# Side-chain replacements in a minibinder against an archaeal HEPN domain-containing protein

Target sequence: MVEKFWFEKSKEFLELAKKHLDDGYFWFSCFASQQSVEFALKGLLVKYKGMFPFTHDLGELAEKVGKELGVNVPDDIIRYCDLLTPHYVMSRYSQFTEYNRRKAEECLNSAITVIEWIRKNFYINW

Starting minibinder: MTAEEALEYALRFLIRWVLLVKSPEGLPFAVKWYDKINKVFEEIQEAIEKGDEKKIEKKGKELEKLMAKFEKEFDKKFPELKPKLN

Backbone model:
């Protein structure tokens, strides 16, 4: 129902992250990777708790998922979330000089890992 | 304002916000409004958790005003991005 919006947008951002990586728009790829995880974590909280914190901090969101849903979130998942978090802020113009293919691949792979963990642990098909 | 009502406001905001962040032209507007709205949502969420009914009412009215202003400015600046509500 309402949580479907969040998971659908997560999927759209993951597809955009891959497309931008392939097209060489590494900044957008990192931003879209961060957004894909943000929407997925928020989708979980909406599905099971009906509310979520309004933040771009993915580590904070992942920790809240663990606390509120009674699930152990592995340390590496938290680390991937923390790695991704700055790339919401990094969408601003003056920060483009730090982006390259390697960073975009790291962002995309981190996002894929977190999303696959969510799919497996909460049985959500999107 | 209830938690369910707050979630409905969040959805209304994010439907437009997602459209803005997909466009380089919309991104500064999206970042600006997310910060404004997010601060009020955080205060409402905290007030609901504490059962502070006066703060919920005060901040709920503030959110309604901000949402109306956001939607009006969105429709004026980005008319081509209007969401599908049908």
């Amino acid at each position: 129902m309402v949580e479907k919006f969040w998971f659908e947008k997560s999927k759209e951002f993951l597809e955009l992250a891959k497309k931008h990586l392939d097209d060489g728009y590494f900044w957008f790829s990192c931003f879209a990777s961060q957004q894909s995880v943000e929407f997925a974590l928020k989708g979980l909280l909406v599905k099971y708790k009906g509310m979520f914190p309004f933040t771009h901090d993915l580590g904070e969101l992942a920790e809240k998922v663990g606390k509120e849903l009674g699930v152990n979130v592995p340390d590496d998942i938290i680390r991937y979330c923390d790695l991704l978090t700055p790339h919401y802020v990094m969408s601003r113009y003056s920060q483009f000089t730090e982006y390259n293919r390697r960073k975009a691949e790291e962002c995309l792979n981190s996002a894929i890992t977190v999303i696959e963990w969510i799919r497996k642990n909460f049985y959500i098909n999107w | 304002m209830t938690a369910e009502e707050a979630l409905e406001y969040a959805l209304r905001f994010l439907i437009r916000w997602v459209l803005l962040v997909k466009s380089p032209e919309g991104l500064p507007f999206a970042v600006k409004w997310y910060d404004k709205i997010n601060k009020v949502f955080e205060e409402i969420q905290e007030a609901i958790e504490k059962g502070d009914e006066k703060k919920i009412e005060k901040k709920g009215k503030e959110l309604e005003k901000l949402m109306a202003k956001f939607e009006k400015e969105f429709d004026k600046k980005f008319p081509e991005l209007k969401p599908k509500l049908n």

The site on this HEPN domain-containing protein was rich in aromatic residues. The target's helices presented F5, W6, F13, F31 and F39 alongside the polar K9, E12 and Q35, while a loop supplied M51, F52, P53, F54 and H56. The starting binder met this surface mainly with its first helix, supported by its second.

All structures and effects described here were computed by prediction, and none was measured. Each candidate was made from the current lead, initially the starting design, and compared with it. Residues belong to the binder unless assigned to the target.

## L11F + P24S

L11 in the first helix lay against target F5, and the loop residue P24 against target F28. I'd call this pair a predicted loser for binding. No reliable binding arrangement emerged, so contacts could not show which replacement was responsible.

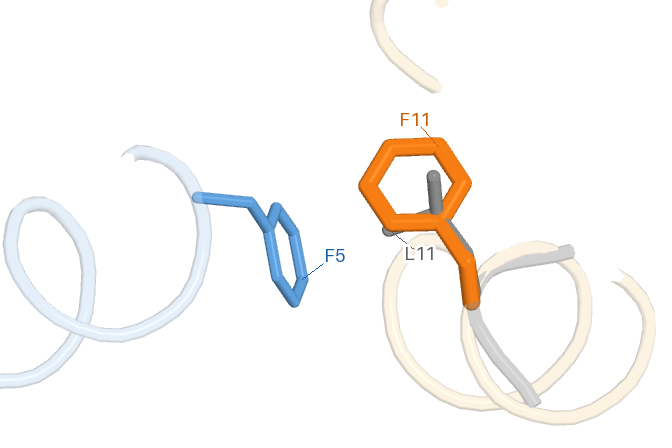
L11F overlaid on the lead's pose beside target F5, with the old side chain gray, the new one orange and the target blue. Only one of the repeated predictions is pictured each time, with dashes for its possible hydrogen bonds; a bond that most other predictions lack is treated as absent in the text.

## L11Y + N38E

L11, the partner of target F5, became tyrosine, while N38, which grazed target F54 from the second helix, became glutamate. In a word, the prediction was neutral. Y11 kept the contact with target F5, E38 hydrogen-bonded to target H56, and Q45 reached target P53. These additions brought no clear advantage, and the lead stayed unchanged.

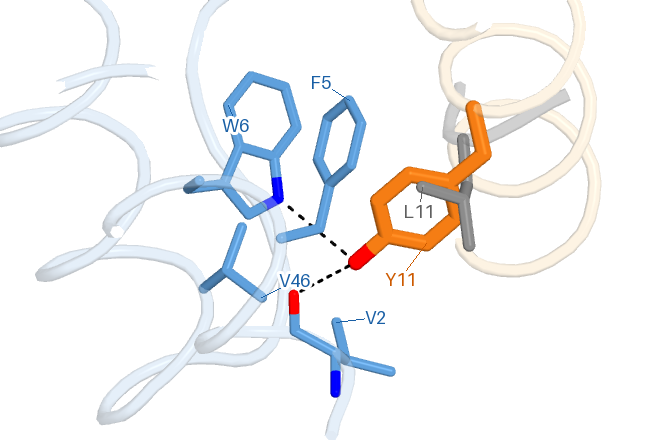
L11Y among target V2, F5, W6 and V46.

## K22R + Q45L

K22 formed a salt bridge with target E12, close to the like charge of target K9, and Q45 skimmed the target loop from M51 to F54. The candidate replacing both was predicted to be a looser binder than the current lead. It could not be placed with confidence, leaving the cause open.

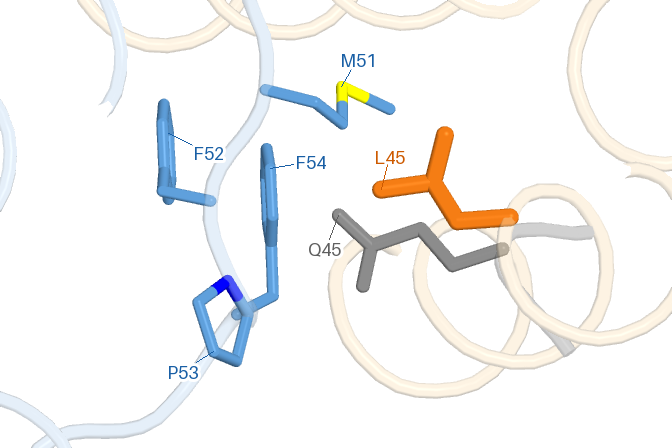
Q45L overlaid on the lead's pose beside target M51, F52, P53 and F54.

## L7I + Y34F

L7 in the first helix nestled among target V2, V46 and F52, while Y34 in the second leaned on target H56. Following these replacements, the binder was expected to hold less tightly. Its position became uncertain. Moving a branch point and removing a hydroxyl are modest changes, but either may have mattered here.

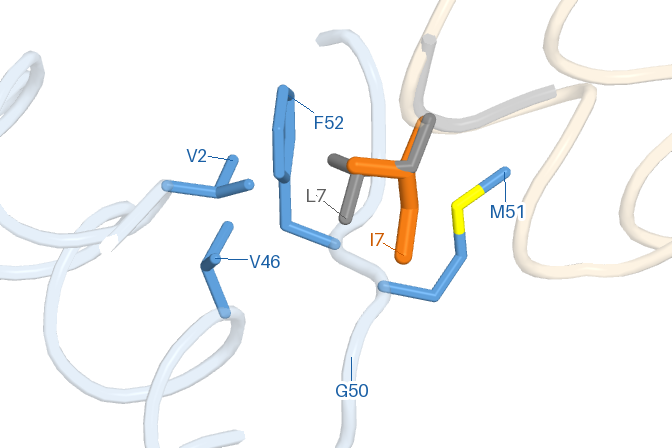
L7I overlaid on the lead's pose near target V2, V46 and F52.

## L14D + Y34D

L14 in the first helix touched target F5 and W6, and Y34 touched target H56. I'd call the two aspartates a predicted winner by a wide margin, and both were carried forward.

D14 stayed against target F5 and hydrogen-bonded to target W6, while D34 added a hydrogen bond to its contact with target H56. Elsewhere, A10 met target F52, L11 met target V2, and W17 hydrogen-bonded to target Q35. Tryptophan and histidine both offer a ring NH, so the carboxylates probably supplied acceptors that fixed the binder's alignment. Their separate shares were unresolved.

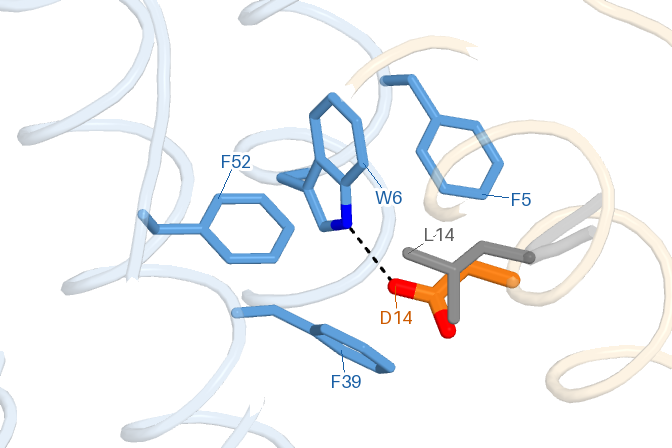
L14D among target F5, W6, F39 and F52.

## V21W + L27M

V21, late in the first helix, sat against target F13 and F31, and L27 in the second against target W27. In brief, predicted binding was far worse. M27 kept its partner, but W21 lay against target F28 instead. W17 also lost its packing with target Q35, and K22 with target L16, suggesting that the indole was too large for valine's niche.

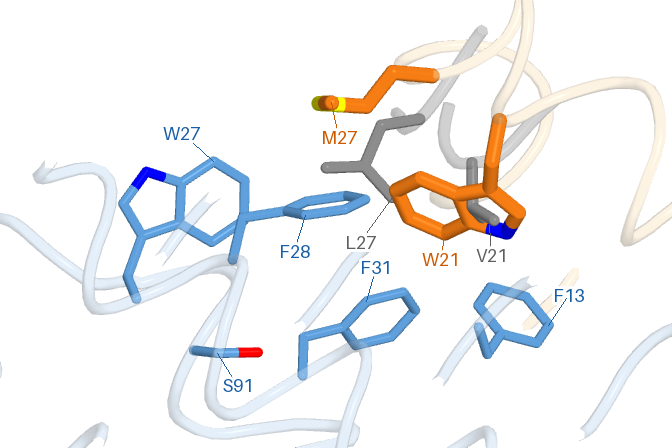
V21W + L27M near target F13, W27, F28 and F31.

## L27V + F41Y

Along the second helix, L27 contacted target W27 and F41 contacted target F54. The resulting candidate was modelled as about as tight a binder as the current lead, and was not retained. Y41 preserved the aromatic contact, while V27 had no lasting partner. Packing against target W27 therefore seemed dispensable.

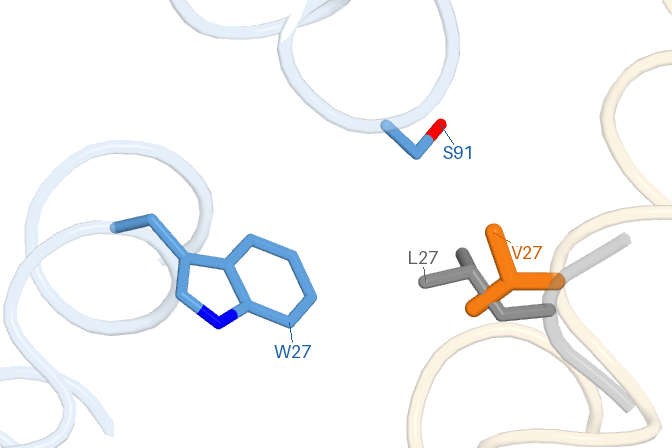
L27V beside target W27 and S91.

## D14P + L85F

D14 touched target F5 and hydrogen-bonded to target W6, whereas L85 in the fourth helix only brushed target F5. After these replacements, binding was predicted to be much weaker. No dependable complex was obtained. Proline was the likelier cause, since it removes the carboxylate and tends to disrupt a helix.

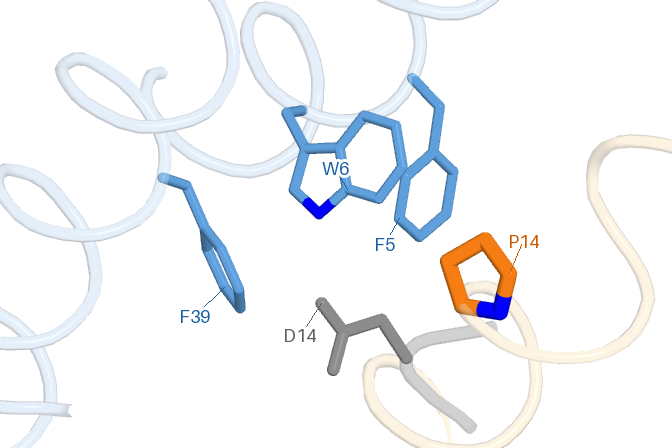
D14P overlaid on the lead's pose near target F5, W6 and F39.

## L7W + V18D

In the current lead, L7 lay against target W6, V46 and F52, and V18, further along the same helix, against target F5, K9, F13 and F39. I'd call this combination a heavy loser in predicted binding. Its placement was unreliable, though crowding at position 7 and burial of a charge at position 18 were both plausible penalties.

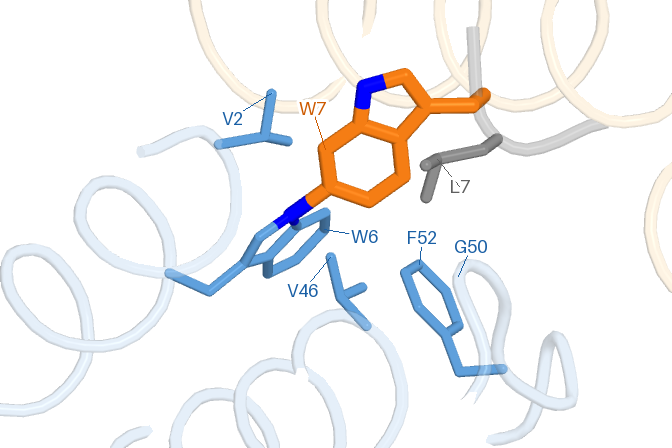
L7W among target V2, W6, V46 and F52.

## L7W + D14F + L85Y

This candidate enlarged L7 beside target W6, V46 and F52, replaced the D14 that bonded to target W6, and altered L85 at the fringe of target F5. The computed verdict was far worse.

W7 contacted target V46, M51 and F52, F14 contacted target F5, W6 and F39, and Y85 had no steady partner. W17 and K22 gained packing, while A3, A10 and L11 lost some. The added aromatic bulk probably shifted the helix and failed to compensate for the missing hydrogen bond.

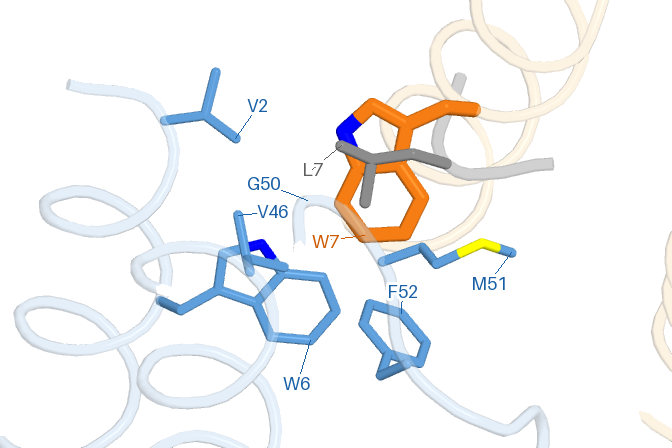
L7W near target W6, V46, M51 and F52.

## N38V + Q45L

Both polar residues made only glancing contact, N38 with target F54 and T55, and Q45 with target F52, P53 and F54. Their replacement gave a much looser predicted binder than the current lead. V38 settled against target F54, and L45 against target P53 and F54, so the contacts did not explain the decline.

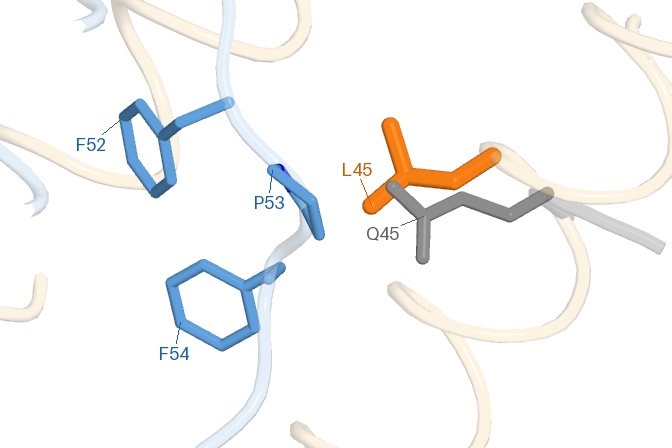
Q45L beside target F52, P53 and F54.

## A10M + V18G + V31S

A10 faced target F52 and F54, V18 sat among target F5, K9, F13 and F39, and V31 grazed target S91 and R92. With all three replaced, the binder was expected to hold far less tightly.

M10 additionally reached target W6, which L7 ceased to touch. G18 scarcely met target F13, and S31 only brushed target M90. Glycine probably left a cavity and loosened the helix, while methionine may have displaced its neighbour.

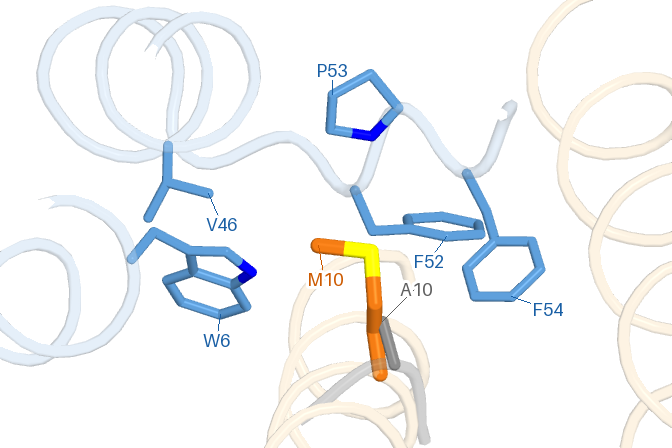
A10M near target W6, V46, F52 and F54.

## A3K + A6L

At the start of the first helix, A3 touched target M51 and A6 touched target F54. I'd call this pair a winner for predicted binding, and it became the current lead.

K3 hydrogen-bonded to the backbone of target K49 and lay along target G50 and M51, while L6 bridged target M51 and F54. Other contacts shifted, with L7 gaining target M51 and A10 losing target F52, for example. The longer side chains probably covered loop surface beyond alanine's reach.

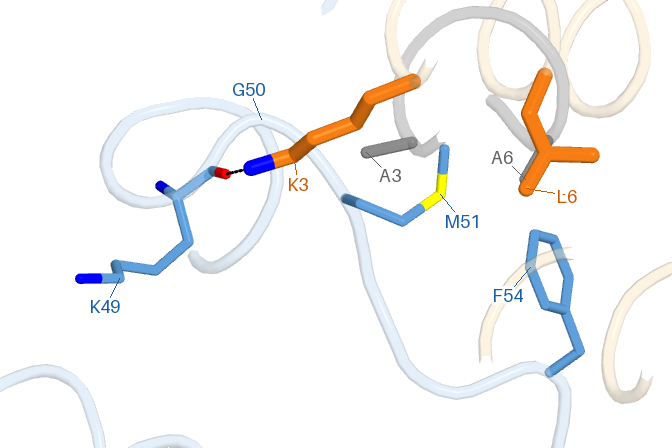
A3K + A6L beside target K49, G50, M51 and F54.

## A10F + L11V + D34N

A10 rested on target F54, L11 contacted target V2, F5 and W6, and D34 hydrogen-bonded to target H56. Put shortly, the prediction for this trio was much worse. No trustworthy binding geometry emerged. Crowding at position 10, shorter reach at 11 and loss of charge at 34 could each have contributed.

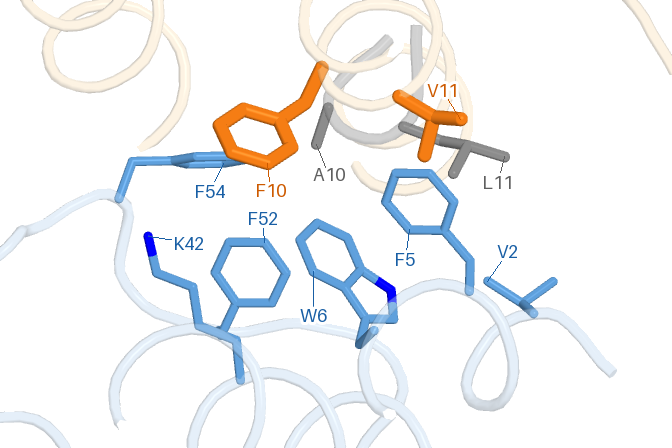
A10F + L11V among target V2, F5, W6, F52 and F54.

## L6F + V18A + V31S

L6 spanned target M51 and F54, V18 met target K9, F13 and F39, and V31 now touched target R92. This candidate was computed to be a far looser binder than the current lead. It had no well-defined position on the target. As with glycine, shrinking V18 may have left a hollow, although that change was not isolated.

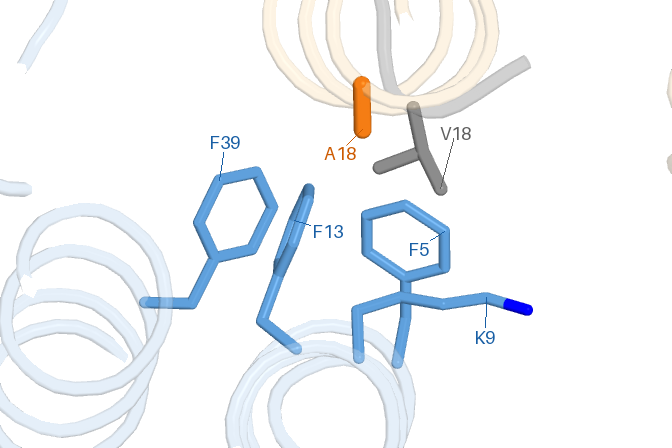
V18A overlaid on the lead's pose among target F5, K9, F13 and F39.

## V21F + F41N

V21 fitted against target F13 and F31, and F41 against target F54. Following their replacement, binding was expected to weaken greatly. F21 kept both partners and added target F28, while N41 still touched target F54.

However, Q45 lost a hydrogen bond to the backbone of target F52, and W17 and K22 lost the same packing as in the V21W candidate. That repetition implicated bulk at position 21, though asparagine may also have covered target F54 poorly.

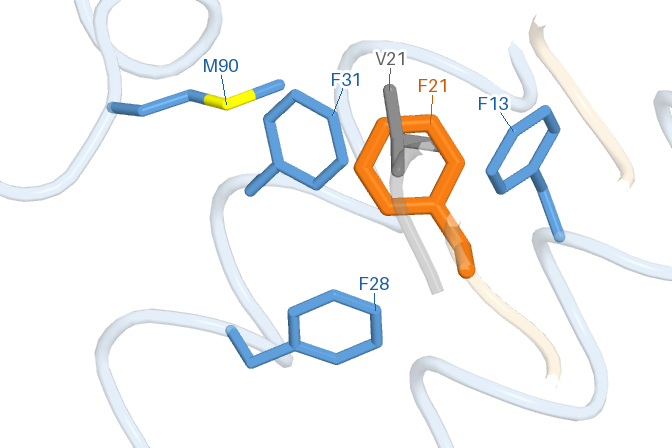
V21F among target F13, F28, F31 and M90.

## L7Y + L27F + N86L

L7 contacted target W6, V46 and M51, L27 had no stable partner in this lead, and the terminal N86 grazed target E8. I'd call the set a loser for modelled binding.

Y7 lay against target M51, F52 and F54 and hydrogen-bonded to the backbone of target F52. F27 reached target W27, F31 and R92, while L86 remained peripheral. Yet K3 lost its bond to target K49, and L6 its contact with target M51, suggesting that tyrosine disturbed the existing grip on the loop.

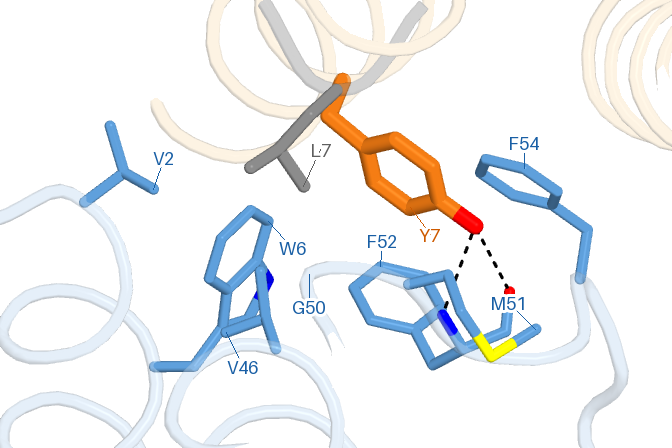
L7Y near target W6, V46, M51, F52 and F54.

## I15K + V31A + F41M

I15 in the first helix touched target F5, while V31 and F41 in the second touched target R92 and F54, respectively. In a word, predicted binding was better, and all three replacements were kept.

K15 and M41 retained those partners, whereas A31 only skimmed target M90. V18 gained target F5 and K22 gained target F13, while D14 and W17 lost target F39. More flexible or smaller side chains may have let the helices settle, but the contacts offered no decisive explanation.

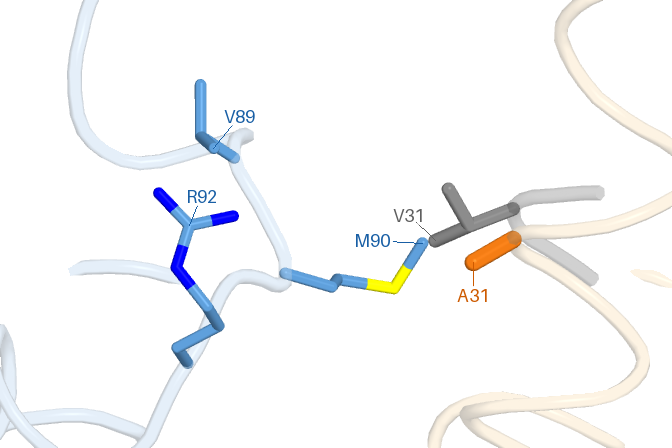
V31A beside target V89, M90 and R92.

## A3K + A6L + L14D + I15K + V31A + Y34D + F41M

The best design overall carried these replacements. It had a confidently modelled interface and was predicted to bind far better than the starting design.

Final sequence: MTKEELLEYALRFDKRWVLLVKSPEGLPFAAKWDDKINKVMEEIQEAIEKGDEKKIEKKGKELEKLMAKFEKEFDKKFPELKPKLN

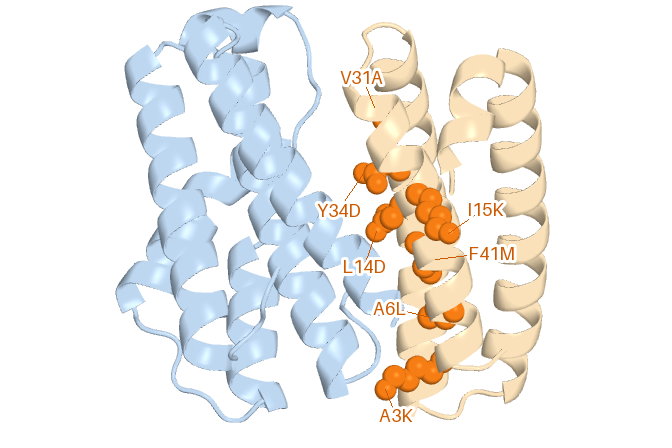
The whole final complex, with the target pale blue, the binder pale orange and side chains differing from the start as orange spheres.

## What the target asked of a binder

The predictions favored hydrophobic packing punctuated by well-placed hydrogen bonds. The largest gain paired aspartates at binder positions 14 and 34 with target W6 and H56. Around them, L7, L11, V18 and V21 supplied aliphatic side chains of moderate size, W17 hydrogen-bonded to target Q35, and K22 paired with target E12. Along the target loop, the favored arrangement had K3 and Q45 bonding to the backbone, with L6, a small A10 and M41 covering target F54.

Because replacements came in groups, the cautions rested on recurring patterns. The predictions disfavored candidates with aromatic residues at positions 7 or 21, larger residues at 10, smaller or charged residues at 18, leucine at 45, or the loss of either aspartate. Extra contacts alone were a poor guide: the favored side chains matched the available space and gave the target's polar groups a partner.